# Fitting a nanobody loop to L-threonylcarbamoyladenylate synthase

The chosen site on L-threonylcarbamoyladenylate synthase from Micrococcales poses a mixed chemical problem. Positively charged side chains lie among small polar groups and nonpolar patches. A binder that covers such a surface displaces water, and must repay that cost with suitable partners and a close fit.

Target sequence: MSPVYDCTTESGRAEGIAAAVEVVRDGGVVVLPTDTVYGIGADAFSPEAVASVLAAKGRGREMPPPVLVPSVRTVDGLATDVPEWARDLIREFWPGPLTLVLKAQSSLMWDLGDTNGTVAVRMPKDDTALALLGEVGPMAVTSANLTGRPPATTVTDAAAQLGAAVAVYLDAGPTTSTEVSTIVDCTADEPVVLRAGAVTQEQLDAVLHPAPDAEEPEPTQALELPADPAADSTPDSSTPDSSTPGETR

Starting nanobody sequence: EVQLAESGGGLVEPGGSLRLSCAASGRISDVNIMGWGRQAPGKQRELVATIDDDGTAYYVDSVKGRFTISRDNAKNTVYLQMNSLKPEDTAVYYCNAMREADLDIYLLSWGQGTQVTVSS

Residues are numbered sequentially along each chain, not by an antibody scheme. Every structure and outcome here comes from computation, and none from measurement.

The starting nanobody meets the target through positions 100 to 106 of its CDR3 loop. Each candidate carries one or more swaps and is compared with the incumbent, the best design so far.

## 1. R99->F and D102->G

Binder R99 only grazes target E62 and M63. Binder D102 forms salt bridges with target K57 and R59, and hydrogen bonds with S143, T147 and G148.

The pair of swaps is predicted to diminish binding sharply, and the candidate has no reliable placement on the target. Glycine cannot replace the carboxylate, which is a plausible cause, although the swap at 99 may contribute.

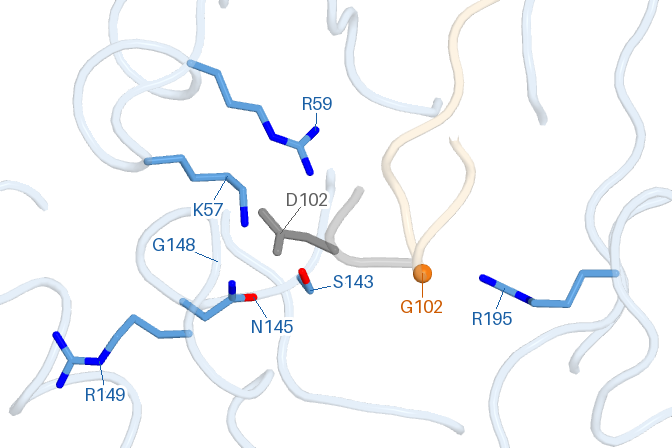
D102->G laid onto the earlier pose near target K57, R59 and S143, with the old side chain gray, the new one orange and target residues blue. The close-ups each come from a single predicted structure, whose polar contacts are dashed; the text follows the consensus of the predictions, so the two can differ.

## 2. D102->Y and Y106->M

Binder D102 again gives up its place beside target K57 and R59. Binder Y106 lies against target M63 and P64, hydrogen bonding to their backbone and to R59.

This is a much poorer predicted binder, with no trustworthy pose. It loses a negative charge at one position and an aromatic ring at the other, and either loss could be responsible.

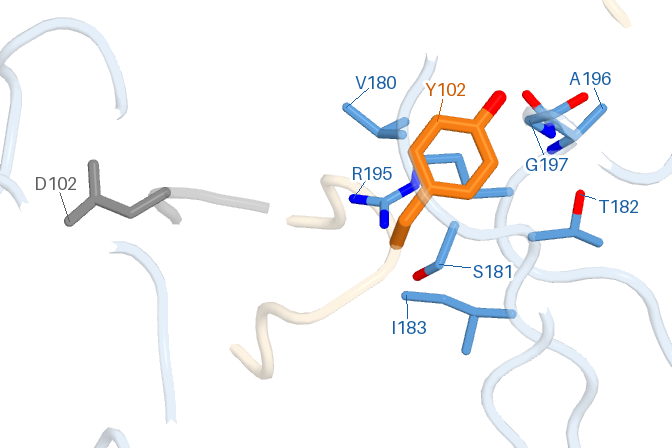
D102->Y laid onto the earlier pose, with target V180, I183 and R195.

## 3. I105->P and Y106->V

Binder I105 rests against target I183 and R195, while its neighbor Y106 covers target M63 and P64.

The predicted effect is strongly negative, and the complex is left uncertain. Proline restricts the backbone and valine has less reach than tyrosine, so both loop shape and packing may suffer.

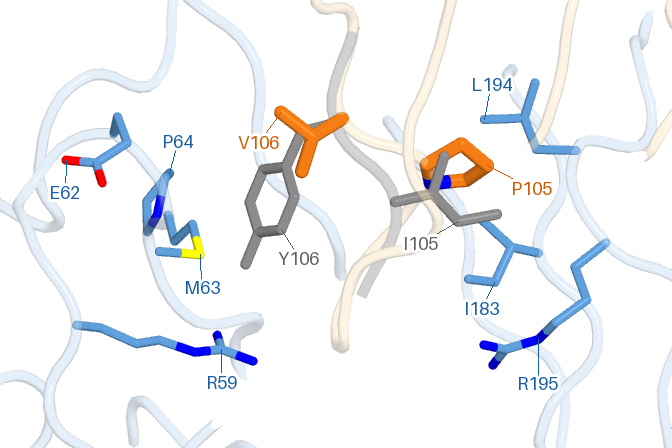
Y106->V and I105->P laid onto the earlier pose, with target M63, P64, I183 and R195.

## 4. D104->Y and I105->T

Binder D104 pairs its charge with target R59, touches P66 and hydrogen bonds to T142. Binder I105 supplies nonpolar contact with target I183 and R195.

Together the swaps are predicted to be very harmful, and no dependable pose emerges. Tyrosine cannot form the salt bridge, and threonine offers less hydrocarbon surface. Their separate costs are unknown.

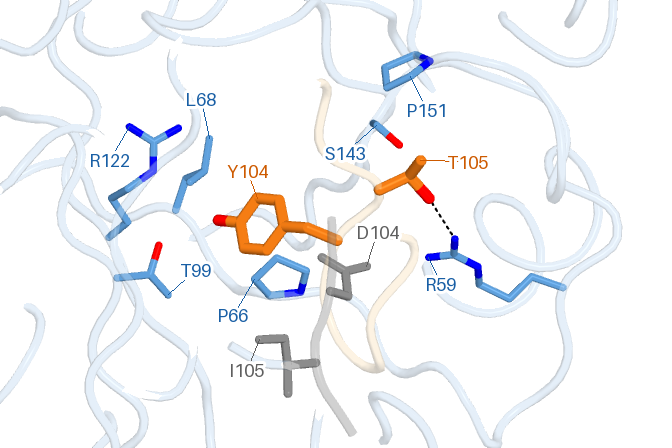
D104->Y and I105->T, with target R59, P66 and S143.

## 5. I28->T, D104->E and Y106->F

Binder I28, in CDR1, has no lasting contact with the target. Binder D104 engages target R59, P66 and T142, and Y106 combines hydrogen bonding with packing against target M63 and P64.

The combination is predicted to boost binding and becomes the incumbent. E104 keeps the partners that aspartate had. F106 keeps the packing but loses the hydrogen bonds, suggesting that the hydroxyl is dispensable. T28 stays out of contact.

The pose shifts: binder framework residues Q44 and S62 gain hydrogen bonds to target K103 and E190, respectively, while binder I105 leaves target R195. No individual swap can take the credit.

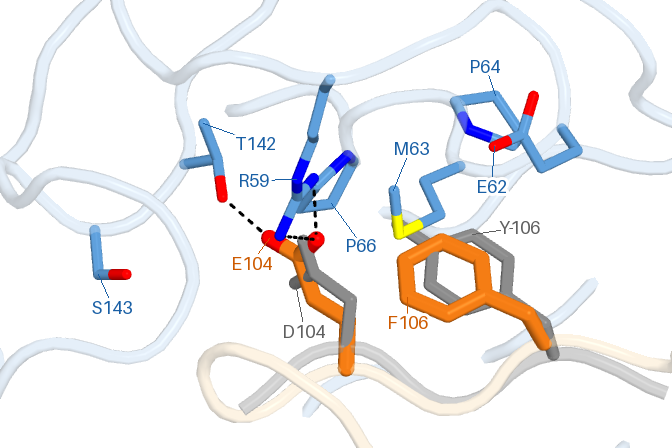
Y106->F and D104->E, with target R59, M63, P64, P66 and T142.

## 6. E100->Y

Binder E100 forms a salt bridge with R195, on a strand of the target.

This single swap makes a far poorer predicted binder, whose position on the target is unresolved. The likely explanation is that the arginine needs a negative partner, which tyrosine cannot supply, though the ring's bulk may also interfere.

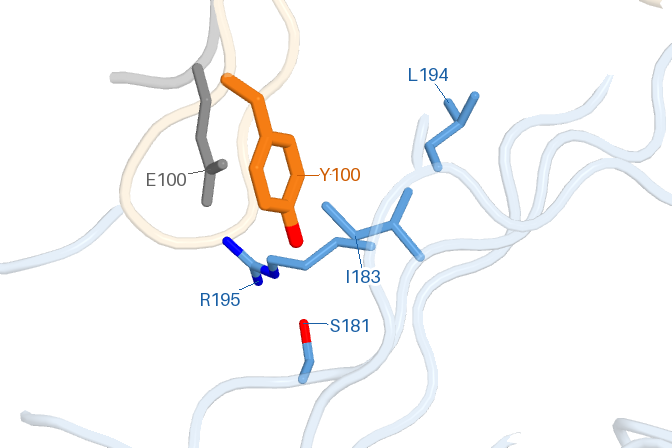
E100->Y laid onto the earlier pose, with target I183, L194 and R195.

## 7. D102->W

In the incumbent, binder D102 bridges target K57 and R59 and hydrogen bonds with S143, N145, T147 and G148.

Tryptophan is predicted to diminish binding severely and yields no credible pose. This swap isolates position 102. Together with the glycine and tyrosine candidates, it suggests that this polar, positive pocket wants a carboxylate, since neither small nor large neutral residues have served.

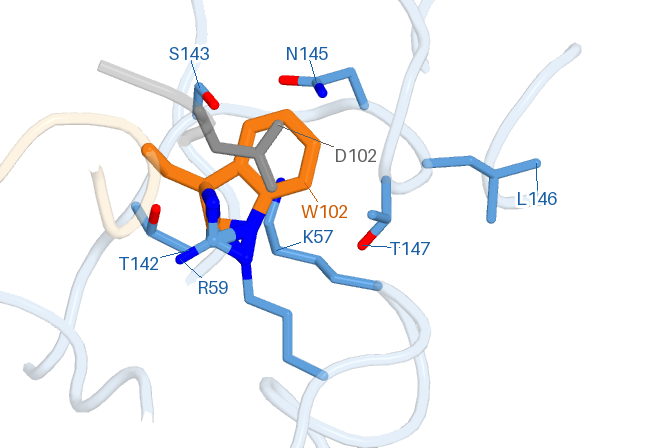
D102->W, with target K57, R59, N145 and T147.

## 8. L103->G

The side chain of binder L103 contacts target V37, P151 and V180, and its backbone hydrogen bonds to target R195.

The predicted effect is positive, and this candidate takes over as incumbent. G103 retains the backbone bond but gives up the nonpolar contacts. The pose moves, bringing binder M98 against target L194. Binder D102 loses its contacts with target S143 and T147, and binder D61 approaches the like-charged target E190.

This mixed exchange does not by itself explain the gain. Glycine may let the loop settle into a shape that leucine hinders.

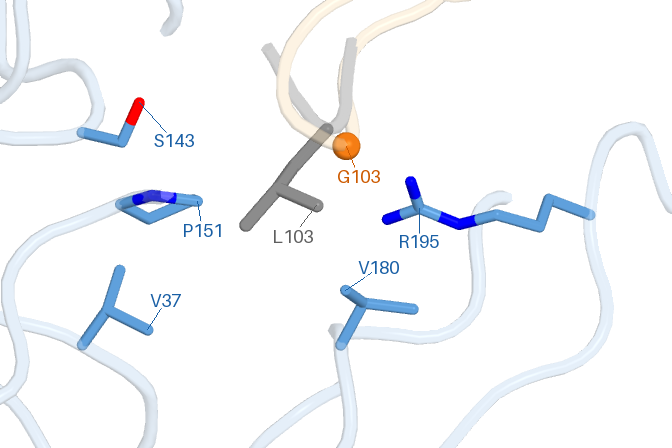
L103->G, with target V37, P151, V180 and R195.

## 9. I33->M, E100->L and F106->I

Binder I33, in CDR1, brushes target L194. Binder E100 pairs with target R195, and F106 sits against target M63 and P64.

The three swaps are predicted to be highly harmful, leaving no well-defined complex. Losing the charge at 100 could be enough, given candidate 6, but the other swaps cannot be cleared.

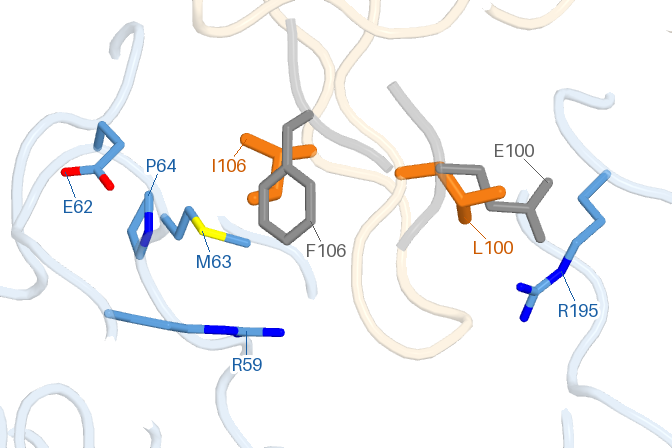
F106->I and E100->L, with target M63, P64 and R195.

## 10. E100->M, I105->V and F106->M

Binder E100 holds the salt bridge to target R195. Binder I105 now contacts target I183, L194 and R195, and F106 covers target M63 and P64.

Predicted binding falls steeply, and the pose is again unreliable. Methionine is flexible like glutamate but has no charge. Trimming 105 and removing the ring at 106 may add to the damage.

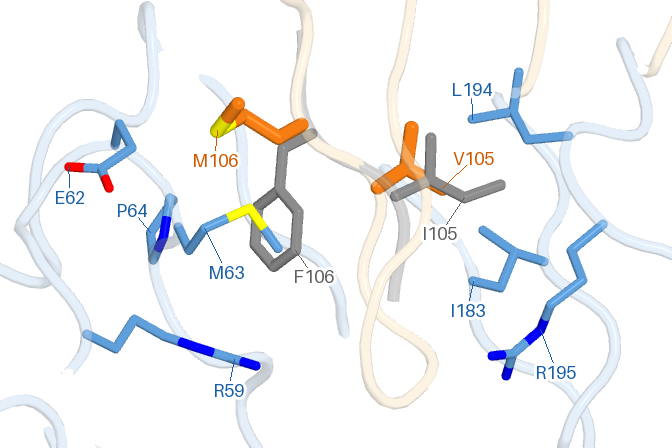
F106->M and I105->V, with target M63, P64, I183 and L194.

## 11. R99->L

Binder R99 makes only glancing contact with target M63.

The swap gives a much poorer predicted binder. L99 does pack against M63, but the pose shifts and binder M98 loses target L194. So large a penalty is hard to read from these contacts. Arginine may help maintain the loop's shape, which would also fit the phenylalanine result in candidate 1.

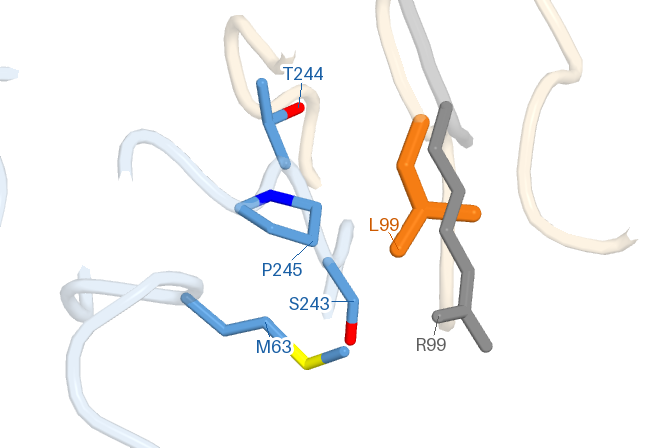
R99->L, with target M63, S243, T244 and P245.

## 12. N32->G and L107->P

Binder N32, in CDR1, has no persistent target partner. Binder L107, in CDR3, just reaches target N116.

The pair is predicted to be helpful and is carried forward in a new incumbent. G32 remains out of contact, and P107 lightly touches target E62, D114, T115 and N116. Elsewhere, binder Y58 gains a hydrogen bond to the backbone of target A196, and binder E104 packs against target T142.

Proline may steady CDR3, or glycine may relax CDR1. The candidate does not separate these possibilities.

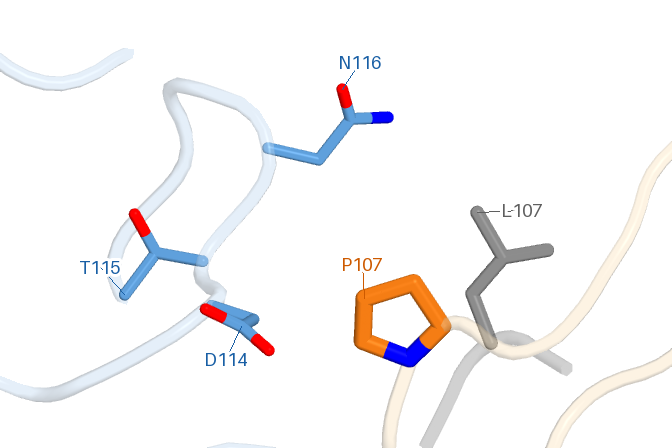
L107->P, with target D114, T115 and N116.

## 13. M98->V, E104->F and F106->W

Binder M98 leans on target L194. Binder E104 engages target R59, P66 and T142, and F106 contacts target M63 and P64.

The predicted effect is heavily negative, with no convincing pose. As in candidate 4, an aromatic ring replaces the acid beside R59, a likely cost. The shorter valine and bulkier tryptophan could also disturb packing.

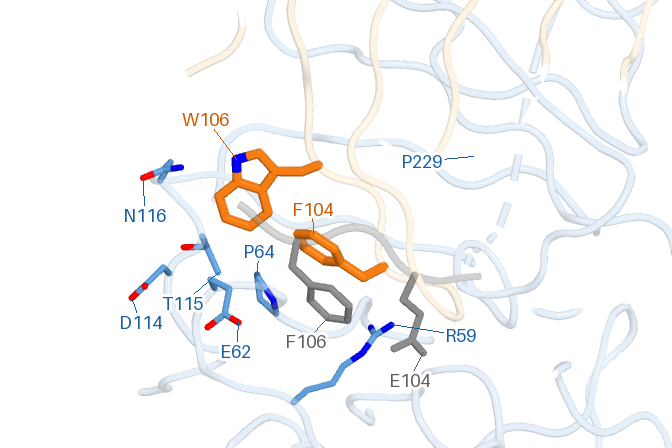
E104->F and F106->W, with target R59, E62 and P64.

## 14. F106->L

The ring of binder F106 lies against M63 and P64 in a target loop.

Leucine is predicted to diminish binding greatly, so the incumbent stands. L106 still touches both residues. Binder D102 even gains contacts with target R59 and S143, and I105 with target R195, while binder Y58 loses its bond to target A196.

These changes do not readily account for the size of the drop. A flat six-membered ring may fit this loop especially well, consistent with the poor showing of every candidate carrying methionine, valine, isoleucine or tryptophan here.

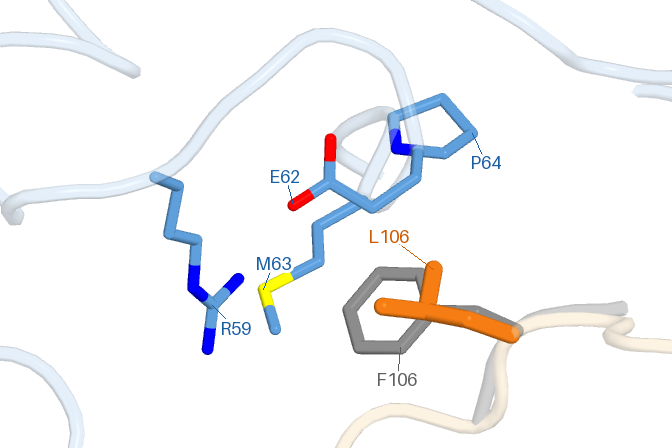
F106->L, with target R59, E62, M63 and P64.

## What this target wants from a binder

The best design is candidate 12, a far better predicted binder than the start, with a confidently modelled interface. It carries I28->T, N32->G, L103->G, D104->E, Y106->F and L107->P.

Final nanobody sequence: EVQLAESGGGLVEPGGSLRLSCAASGRTSDVGIMGWGRQAPGKQRELVATIDDDGTAYYVDSVKGRFTISRDNAKNTVYLQMNSLKPEDTAVYYCNAMREADGEIFPLSWGQGTQVTVSS

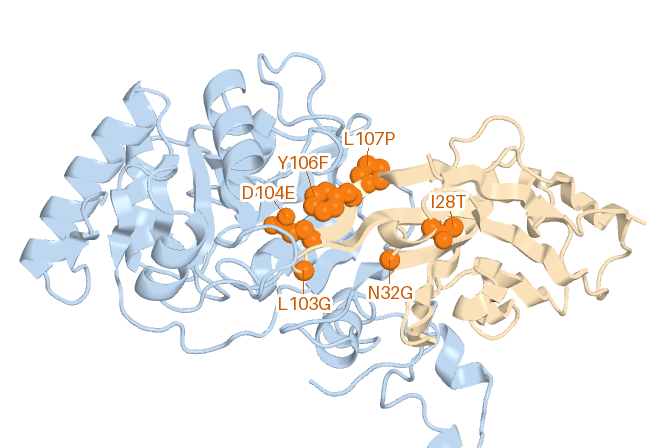
The final complex, with the target pale blue, the binder pale orange and side chains that differ from the start as orange spheres.

The predictions favor three acidic binder residues: E100 for target R195, D102 for target K57 and R59, and E104 for target R59 and T142. Single swaps support the first two, while the evidence at 104 comes only from combinations.

Around these charges, they favor phenylalanine at binder 106 against target M63 and P64, glycine at 103 and arginine at 99. Binder M98 and I105 cover target L194 and I183, although neither is tested alone. Binder framework and CDR2 residues extend the interface along target A188 to A196.

The swaps to avoid, by these predictions, are those that neutralize the acids, replace the ring at 106 with an aliphatic chain, or put a hydrophobic residue at 99. Extra nonpolar contact is no guarantee of a better modelled fit here: leucine packs against the target at both 99 and 103, yet the predictions prefer another residue at each.